# Designing a nanobody against a CPCC domain protein

The nanobody in these designs covered a surface made of short strands, neighbouring loops and helical segments, with aromatic, acidic and basic side chains close together. That surface belongs to a cysteine-rich CPCC domain-containing protein from Pseudomonadaceae, and the sequence may represent one domain of it. Every structure and binding effect described here was computed, and none was measured.

Target sequence: MFACPCCGYFSLSSSASYEICSVCFWEDDGVRDEHTVSGPNQATLATARQNLAEFGACDLASVDRVDRQARERYRAPEAPVD

Starting nanobody: QVQLVESGGGLVQAGGSLRLSCAASGSIASFYGPGWYRQAPGKQRELVAAIRANGQLKYADSVKGRFTLSRDNAKNTVYLQMNSLKPEDTAVYYCNVFLGENYWGQGTQVTVSS

The two are predicted to dock like this:
């Protein structure tokens, strides 16, 4: 399993393959830089991480698209990056 | 709960065509990110084609111009038309959709012989 670049949970079965994270709904298009706009997400990681902290998903539209129990099924984030 | 029914795989000669179908069944109103992935022996699973959450089509560079992804929203079905098949396209092809979680089909074998 691979870590989601937005939430850090090991929720992805592959890396940079456009898989959607079950925890936060971030689509992993390979963007890793905080300030690069991700095409499928139409947001930066900086913004998505702030949204995750505020309301539990990478954006407001995704709040009802995530599985709230996914955090129980996947390994939690390791040490913070940066 | 989403159940996926895949069809259309098989053995084909190089230069031939196949059409894969993936139908979602059960009580589903809609799904996100429907697409096809493939995995050859000893390799990581890779994206082949998907409808991104914003509705745009994404293709792997290796299949552009040869493969066409389409969707029938009324039937909750995604199709992959594979033309000009090459031996390098040999893999197990997996359908993927997202609805609260990622759902994967059991995979369908595509074998392209020279």
């Amino acid at each position: 399993m691979f870590a989601c670049p937005c939430c850090g949970y090991f929720s992805l079965s592959s890396s940079a393959s456009y898989e959607i994270c079950s925890v936060c709904f971030w689509e992993d298009d390979g963007v890793r830089d905080e300030h690069t706009v991700s095409g499928p997400n139409q947001a930066t990681l900086a913004t998505a991480r702030q949204n995750l902290a505020e309301f539990g998903a990478c954006d407001l539209a995704s709040v009802d698209r995530v599985d709230r129990q996914a955090r129980e099924r996947y390994r939690a984030p390791e040490a913070p990056v940066d | 709960q989403v159940q996926l029914v895949e069809s259309g795989g098989g053995l084909v000669q190089a230069g031939g065509s196949l059409r894969l179908s993936c139908a979602a069944s059960g009580s589903i109103a809609s799904f996100y990110g429907p697409g096809w992935y493939r995995q050859a022996p000893g390799k990581q699973r890779e994206l082949v084609a998907a409808i991104r959450a914003n509705g745009q089509l994404k293709y792997a560079d290796s299949v552009k111009g040869r493969f066409t992804l389409s969707r029938d929203n009324a039937k909750n079905t995604v199709y992959l038309q594979m033309n000009s098949l090459k031996p390098e396209d040999t893999a197990v092809y997996y359908c993927n959709v997202f609805l609260g979680e990622n759902y994967w089909g059991q995979g369908t074998q595509v074998t392209v012989s020279s």

Numbering runs sequentially along each chain, without an antibody numbering scheme. Mutations were always in the binder, and each design was built from and compared with the reference, meaning the best design up to that point.

In the starting model, the binder's Y32 (CDR1) and F98 (CDR3) both lay against target F25. Its R52 and K58 (CDR2) and framework L47 gathered around target Y18, while framework Y37 and R45 made hydrogen bonds to target S17 and S13.

## 1. Y32R + F98L + E101L

The mutant Y32R + F98L + E101L showed diminished predicted binding. Y32 had touched target F25 and hydrogen-bonded to R65, F98 had covered target I20, C21, S22 and F25, and E101 in CDR3 had formed a salt bridge with target R73. The mutant could not be placed reliably. Both rings and the charge pair went together, so no single cause could be assigned.

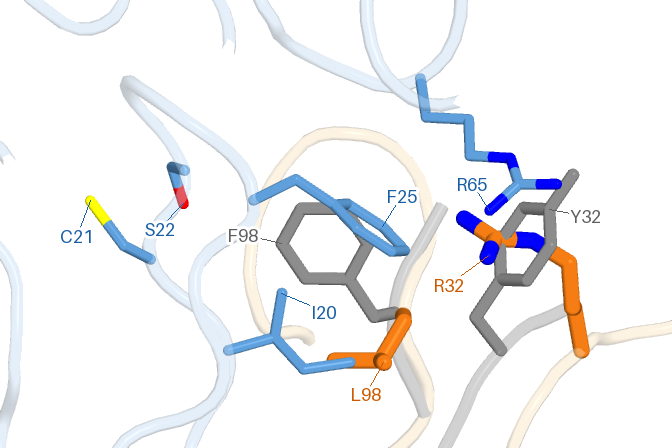
Y32R and F98L overlaid on the earlier pose near target I20, F25 and R65, with old side chains gray, new ones orange and target residues blue. Dashes in these pictures mark polar contacts in a single prediction; the text counts only contacts that most of the models share.

## 2. A53S + K58R + G100Y

Relative to the reference, A53S + K58R + G100Y made the nanobody a far better predicted binder. In CDR2, A53 had only grazed target F25 and E27, whereas serine rested against F25 and hydrogen-bonded to E27. R58 kept the lysine's contact with target Y18 and added a hydrogen bond.

In CDR3, G100 had scarcely reached the target. Tyrosine lay along target R65, V66 and D67, with hydrogen bonds to S22 and the D64 backbone. Each mutation added contacts and any might have contributed. This design became the reference.

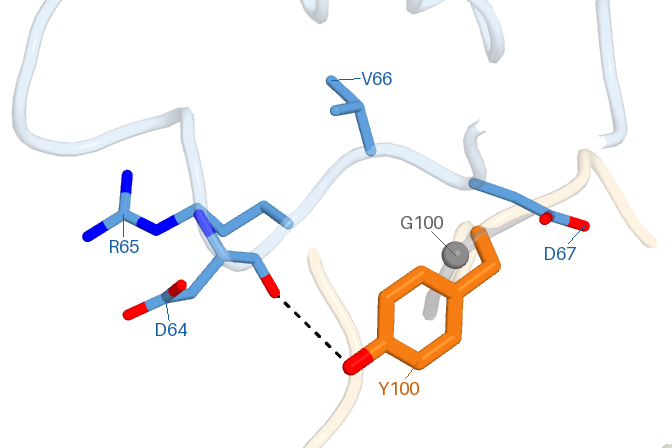
G100Y beside target D64, R65, V66 and D67.

## 3. S53A + Q56I + Y100R

With S53A + Q56I + Y100R, binding dropped steeply, per the model. Alanine lacked the hydroxyl that S53 had offered target E27, and arginine replaced the ring lying along target R65 to D67. Q56 in CDR2 had made no lasting contact. No dependable complex emerged, and the three effects could not be separated.

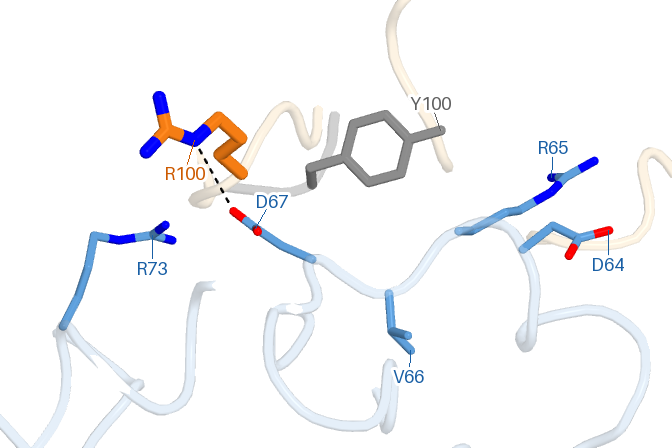
Y100R with target D64 to D67 and R73.

## 4. Y32R

There was reason to expect that Y32R made binding much weaker. The tyrosine had sat against target F25 and R65, and with arginine the binding arrangement became uncertain. This single mutation suggested that a positive charge was poorly suited to a site between a hydrophobic ring and another arginine.

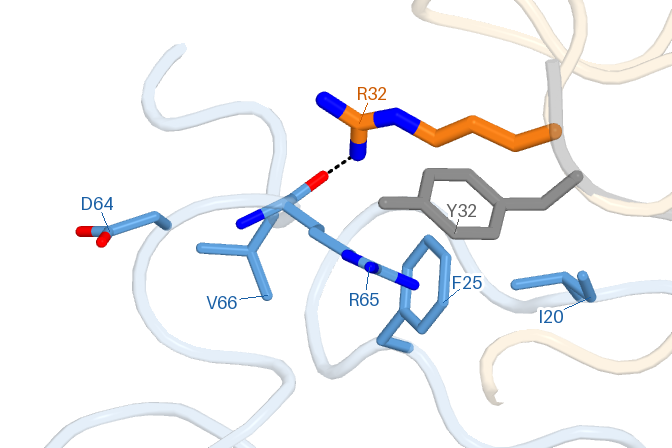
Y32R near target I20, F25 and R65.

## 5. R58W + Y100Q + N102Y

For the mutant R58W + Y100Q + N102Y, predicted binding was greatly diminished. R58 had bonded to target Y18, Y100 had covered the loop around target V66, and N102 in CDR3 had bonded to target E19 and the I20 backbone. The model found no convincing placement, leaving open whether added bulk or lost contacts mattered more.

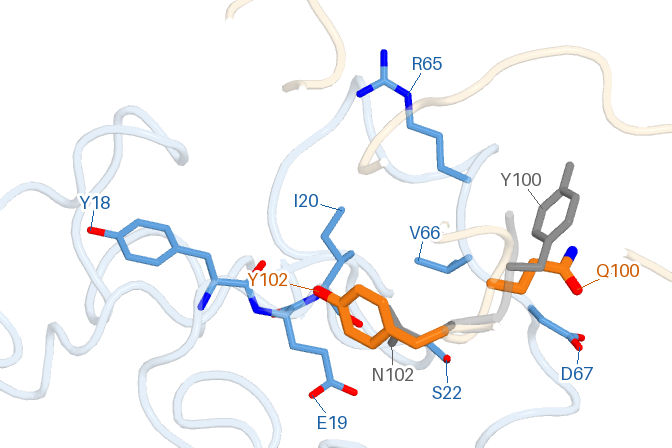
Y100Q and N102Y overlaid on the earlier pose near target E19, I20 and R65 to D67.

## 6. P34L

Compared with the reference, P34L gave a better predicted binder. Neither proline nor leucine at this CDR1 position held a contact with the target, but other residues shifted. The binder's R52 reached target I20, and S53 left F25 and bonded to R65. The hydrogen bonds from Y32 to target R65 and from Y100 to target S22 disappeared.

Leucine restores a backbone NH and frees the torsion that proline restrains, so it may have let the loops settle differently. The contacts alone did not explain the gain. P34L was carried into the new reference.

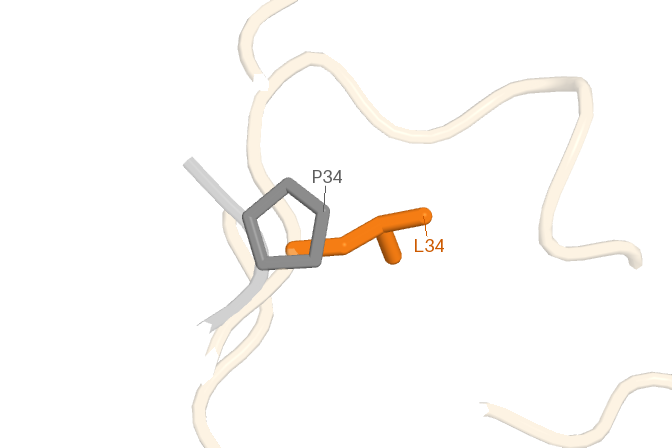
P34L, with no target residue close enough to be drawn.

## 7. Y32F + F98V + N102S

When Y32F + F98V + N102S was tried, modelled binding fell sharply and no trustworthy complex was obtained. Phenylalanine preserved the ring that had met target F25 and R65. Valine, however, was much smaller than the F98 ring spanning target I20 to F25, and serine was shorter than the asparagine bonded to the I20 backbone. Lost reach was a plausible but untested explanation.

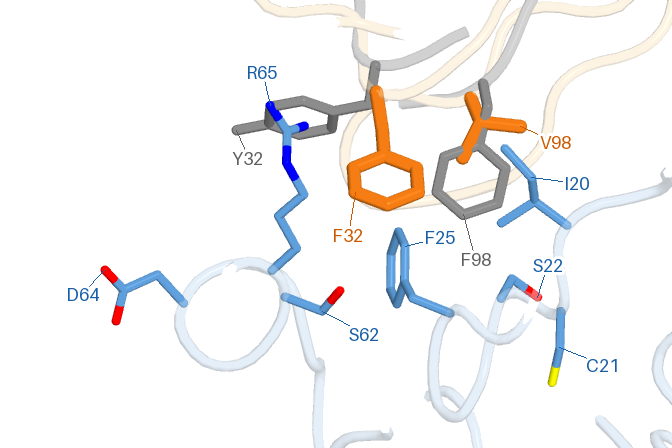
Y32F and F98V near target I20, S22, F25 and R65.

## 8. Y32R + R52W + E101D

The calculations suggested that Y32R + R52W + E101D made binding much weaker. R32 touched target I20 and F25 and bonded to S62, but no longer met R65. R52 had formed a salt bridge with target E27, bonded to the Y18 backbone and touched I20, whereas tryptophan merely rested against Y18 and E27.

D101 kept the glutamate's salt bridge with target R73 and its hydrogen bonds to S22 and Y74. Suspicion therefore fell mainly on positions 32 and 52.

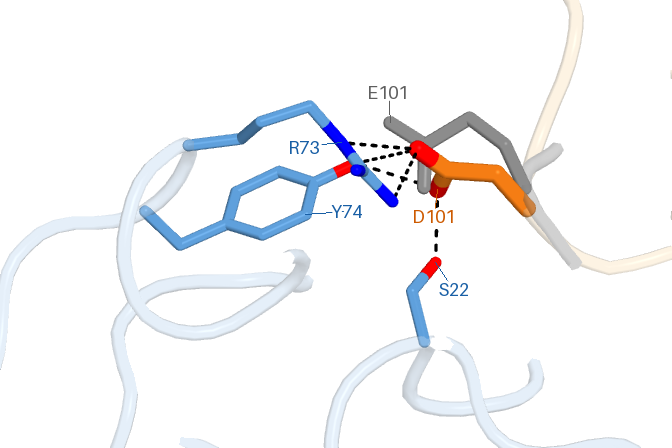
E101D beside target S22, R73 and Y74.

## 9. Y32Q + S53D + R58V

The mutant Y32Q + S53D + R58V had much lower predicted binding. Q32 still touched target F25 and R65, and D53 turned the serine's hydrogen bond to R65 into a salt bridge. Valine at 58 lost target Y18, and the binder's Y37 let go of target S17. New salt bridges, including one from binder R45 to target E19, were not enough to offset whatever these mutations cost.

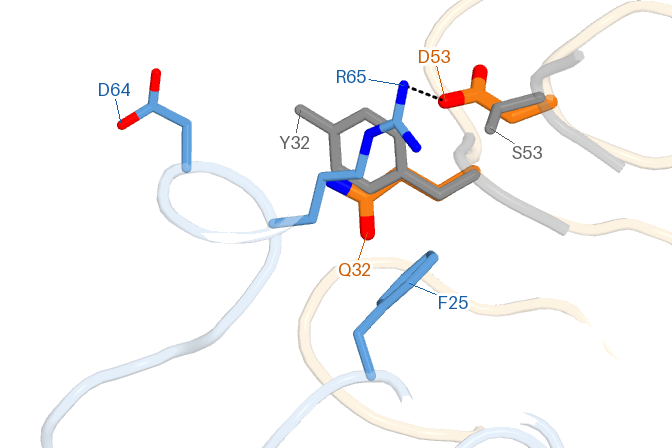
Y32Q and S53D near target F25, D64 and R65.

## 10. R52F

Against the reference, R52F produced a far poorer predicted binder, with no well-defined position on the target. Arginine had touched target I20 while bonding to the Y18 backbone and pairing with E27. A phenyl ring can supply hydrophobic surface but neither polar interaction, which probably explained the loss and agreed with the design containing R52W.

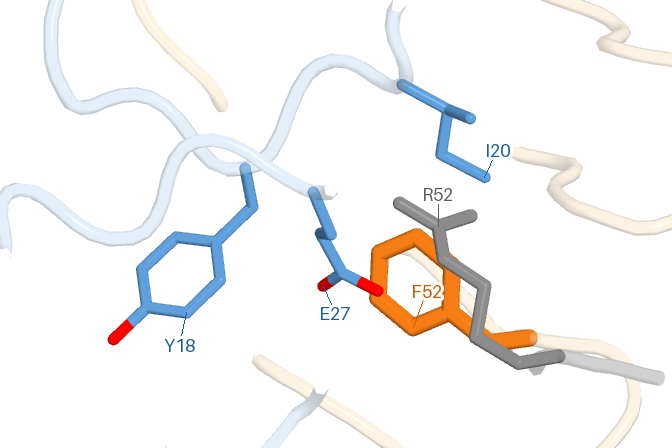
R52F among target Y18, I20 and E27.

## 11. R58N + E101D + N102M

On trying R58N + E101D + N102M, binding dropped heavily in the model, and the complex could not be resolved with confidence. The mutations shortened the side chains facing target Y18 and R73 and removed the amide at 102, beside the target I20 backbone. Aspartate at 101 had kept its salt bridge in design 8, making the other two the likelier causes.

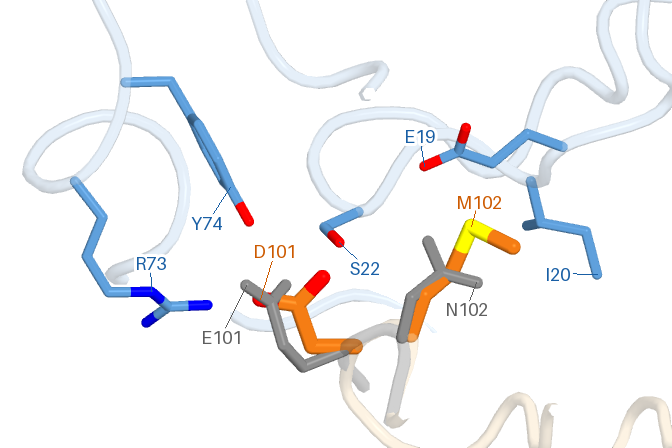
E101D and N102M overlaid on the earlier pose near target I20, S22, R73 and Y74.

## 12. Y32I

Y32I was expected to make binding neither stronger nor weaker. Isoleucine met target F25 and R65 as tyrosine had. The backbones of binder S30 and L99 gained hydrogen bonds to R65, while S53 lost its own and contacts with target V66 and Y74 slipped away. Position 32 apparently needed no aromatic ring if a substantial hydrophobic side chain took its place. The reference kept Y32.

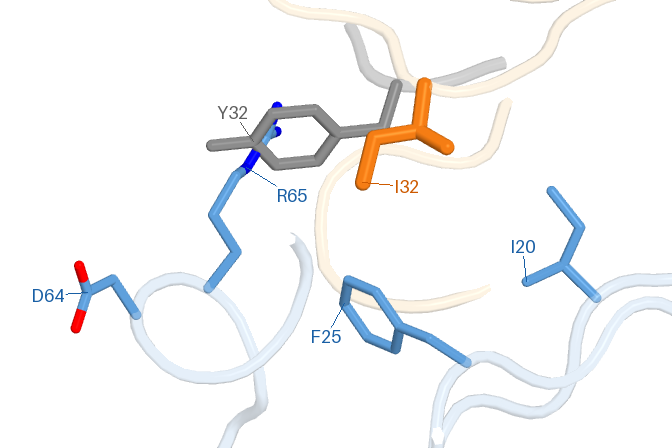
Y32I beside target I20, F25 and R65.

## 13. R58T

In the mutant R58T, predicted binding was strongly diminished. Threonine failed to maintain the arginine's contact with target Y18, and the bond from binder S53 to target R65 also vanished. Valine had lost Y18 in the same way, while lysine had reached it, suggesting that this position needed a long, flexible side chain.

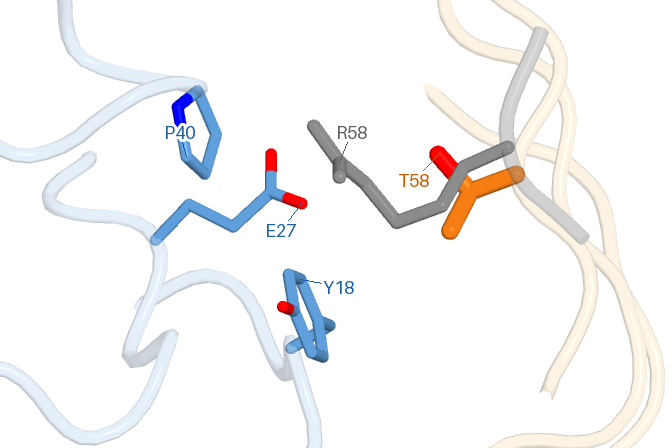
R58T near target Y18, E27 and P40.

## 14. N54T + L99S + Y100R

Relative to the reference, N54T + L99S + Y100R gave a roughly equivalent predicted binder. Position 54 in CDR2 stayed out of contact, and serine at 99 in CDR3 just brushed target F25 and R65, which leucine had not steadily touched. R100 exchanged the tyrosine's contact with target R65 and V66 for hydrogen bonds to the D64 and V66 backbone. Elsewhere, binder Y32 gained target I20 and lost R65.

Arginine at 100 was thus tolerable in this setting, despite its presence in design 3. The reference was unchanged.

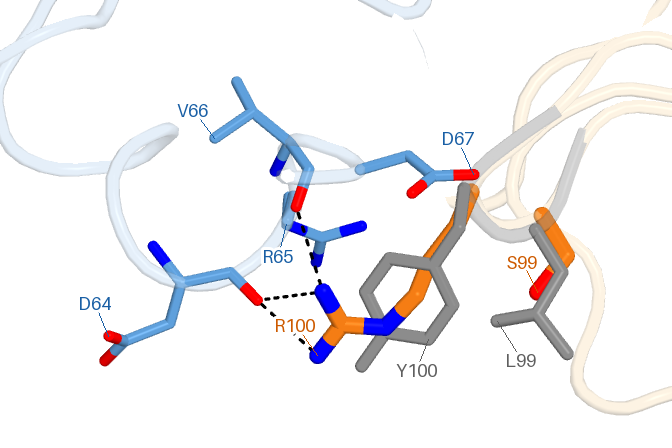
Y100R and L99S near target D64 to D67.

## 15. Y32V + R52S + F98L

With Y32V + R52S + F98L, computed binding fell a long way and no credible arrangement was found. Smaller side chains replaced both rings against target F25, and serine could not reproduce the salt bridge to target E27. Given the R52F result, losing the arginine might have been sufficient.

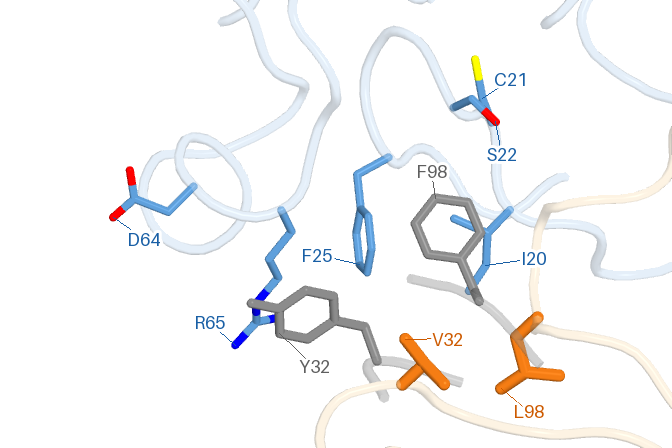
F98L and Y32V overlaid on the earlier pose near target I20, F25 and R65.

## 16. F98M + E101D + N102K

There were grounds to expect much weaker binding from F98M + E101D + N102K. A flexible chain replaced the flat ring over target I20 to F25, the acid facing target R73 was shortened, and lysine displaced the asparagine beside the I20 backbone. The placement was too uncertain to reveal new contacts or a single cause.

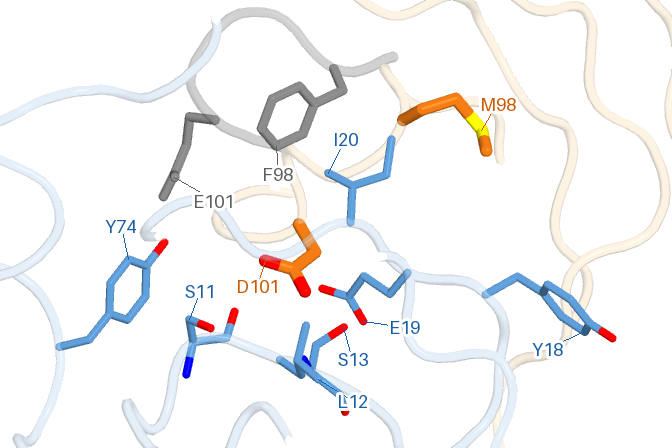
F98M and E101D overlaid on the earlier pose, with target S13, Y18, E19, I20 and Y74.

## 17. Y32Q + S53D + N102G

The mutant Y32Q + S53D + N102G showed greatly reduced predicted binding and could not be positioned reliably. It altered both residues beside target R65 and removed the side chain at 102, next to target I20. Design 9 had shared Y32Q + S53D, which cast doubt on that pair, although each design carried a third mutation.

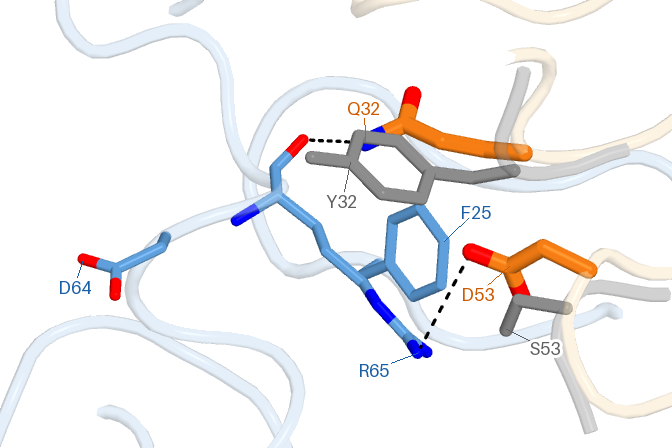
Y32Q and S53D with target F25, D64 and R65.

## 18. N54T + L99D + Y100R

Measured only against the reference model, N54T + L99D + Y100R made the nanobody a better predicted binder. R100 again traded the tyrosine's contacts for bonds to the target D64 and V66 backbone, and neither T54 nor D99 held a contact. Binder Y32 gained target I20, Y37 bonded to the E19 backbone and L47 reached S17, while S53 lost R65 and F98 lost C21.

This design differed from design 14 only at position 99, so aspartate was favored over serine there. Attraction to nearby target R65 or a change in loop shape might account for this, but no direct contact did. All three mutations were kept.

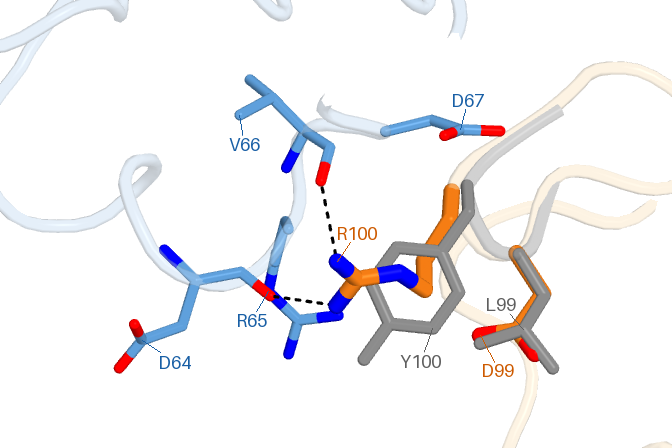
Y100R and L99D beside target D64 to D67.

## What the target wanted from a binder

Design 18 was the best overall, with a confidently modelled interface and far better predicted binding than the start. It differed from the starting nanobody by P34L + A53S + N54T + K58R + L99D + G100R.

Final nanobody: QVQLVESGGGLVQAGGSLRLSCAASGSIASFYGLGWYRQAPGKQRELVAAIRSTGQLRYADSVKGRFTLSRDNAKNTVYLQMNSLKPEDTAVYYCNVFDRENYWGQGTQVTVSS

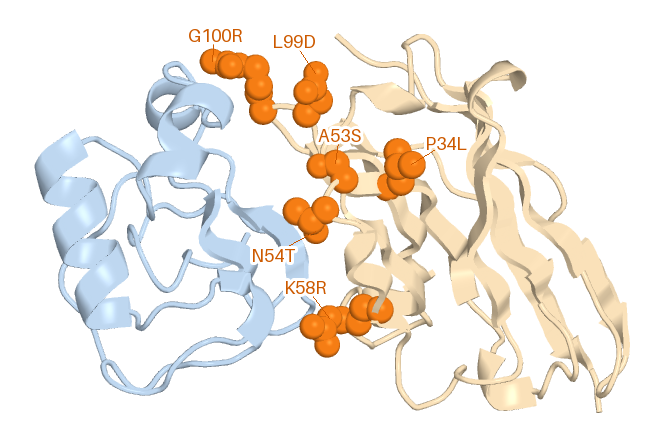
The whole final complex, with the target pale blue, the binder pale orange and side chains that differ from the start as orange spheres.

The predictions favored hydrophobic cover for target I20 and F25, supplied by tyrosine or isoleucine at binder position 32 and phenylalanine at 98. They favored arginine at 52 to pair with target E27 and bond to the Y18 backbone, and a long side chain, best seen with arginine, at 58 against the Y18 ring. These two arginines and position 32 had the clearest support, since each was tested alone.

Around that core, the preferred models had an acid at binder position 101 facing target R73, and N102 and Y37 bonding to the target backbone between S17 and I20. Tyrosine or arginine at 100 engaged the region from target D64 to V66. Leucine at 34 and aspartate at 99 helped without steady contact.

The predictions argued against arginine at 32, aromatic replacements at 52 and short side chains at 58. Every design that replaced F98 or N102 also fared worse, although always alongside other mutations, so the case for keeping those two was less direct.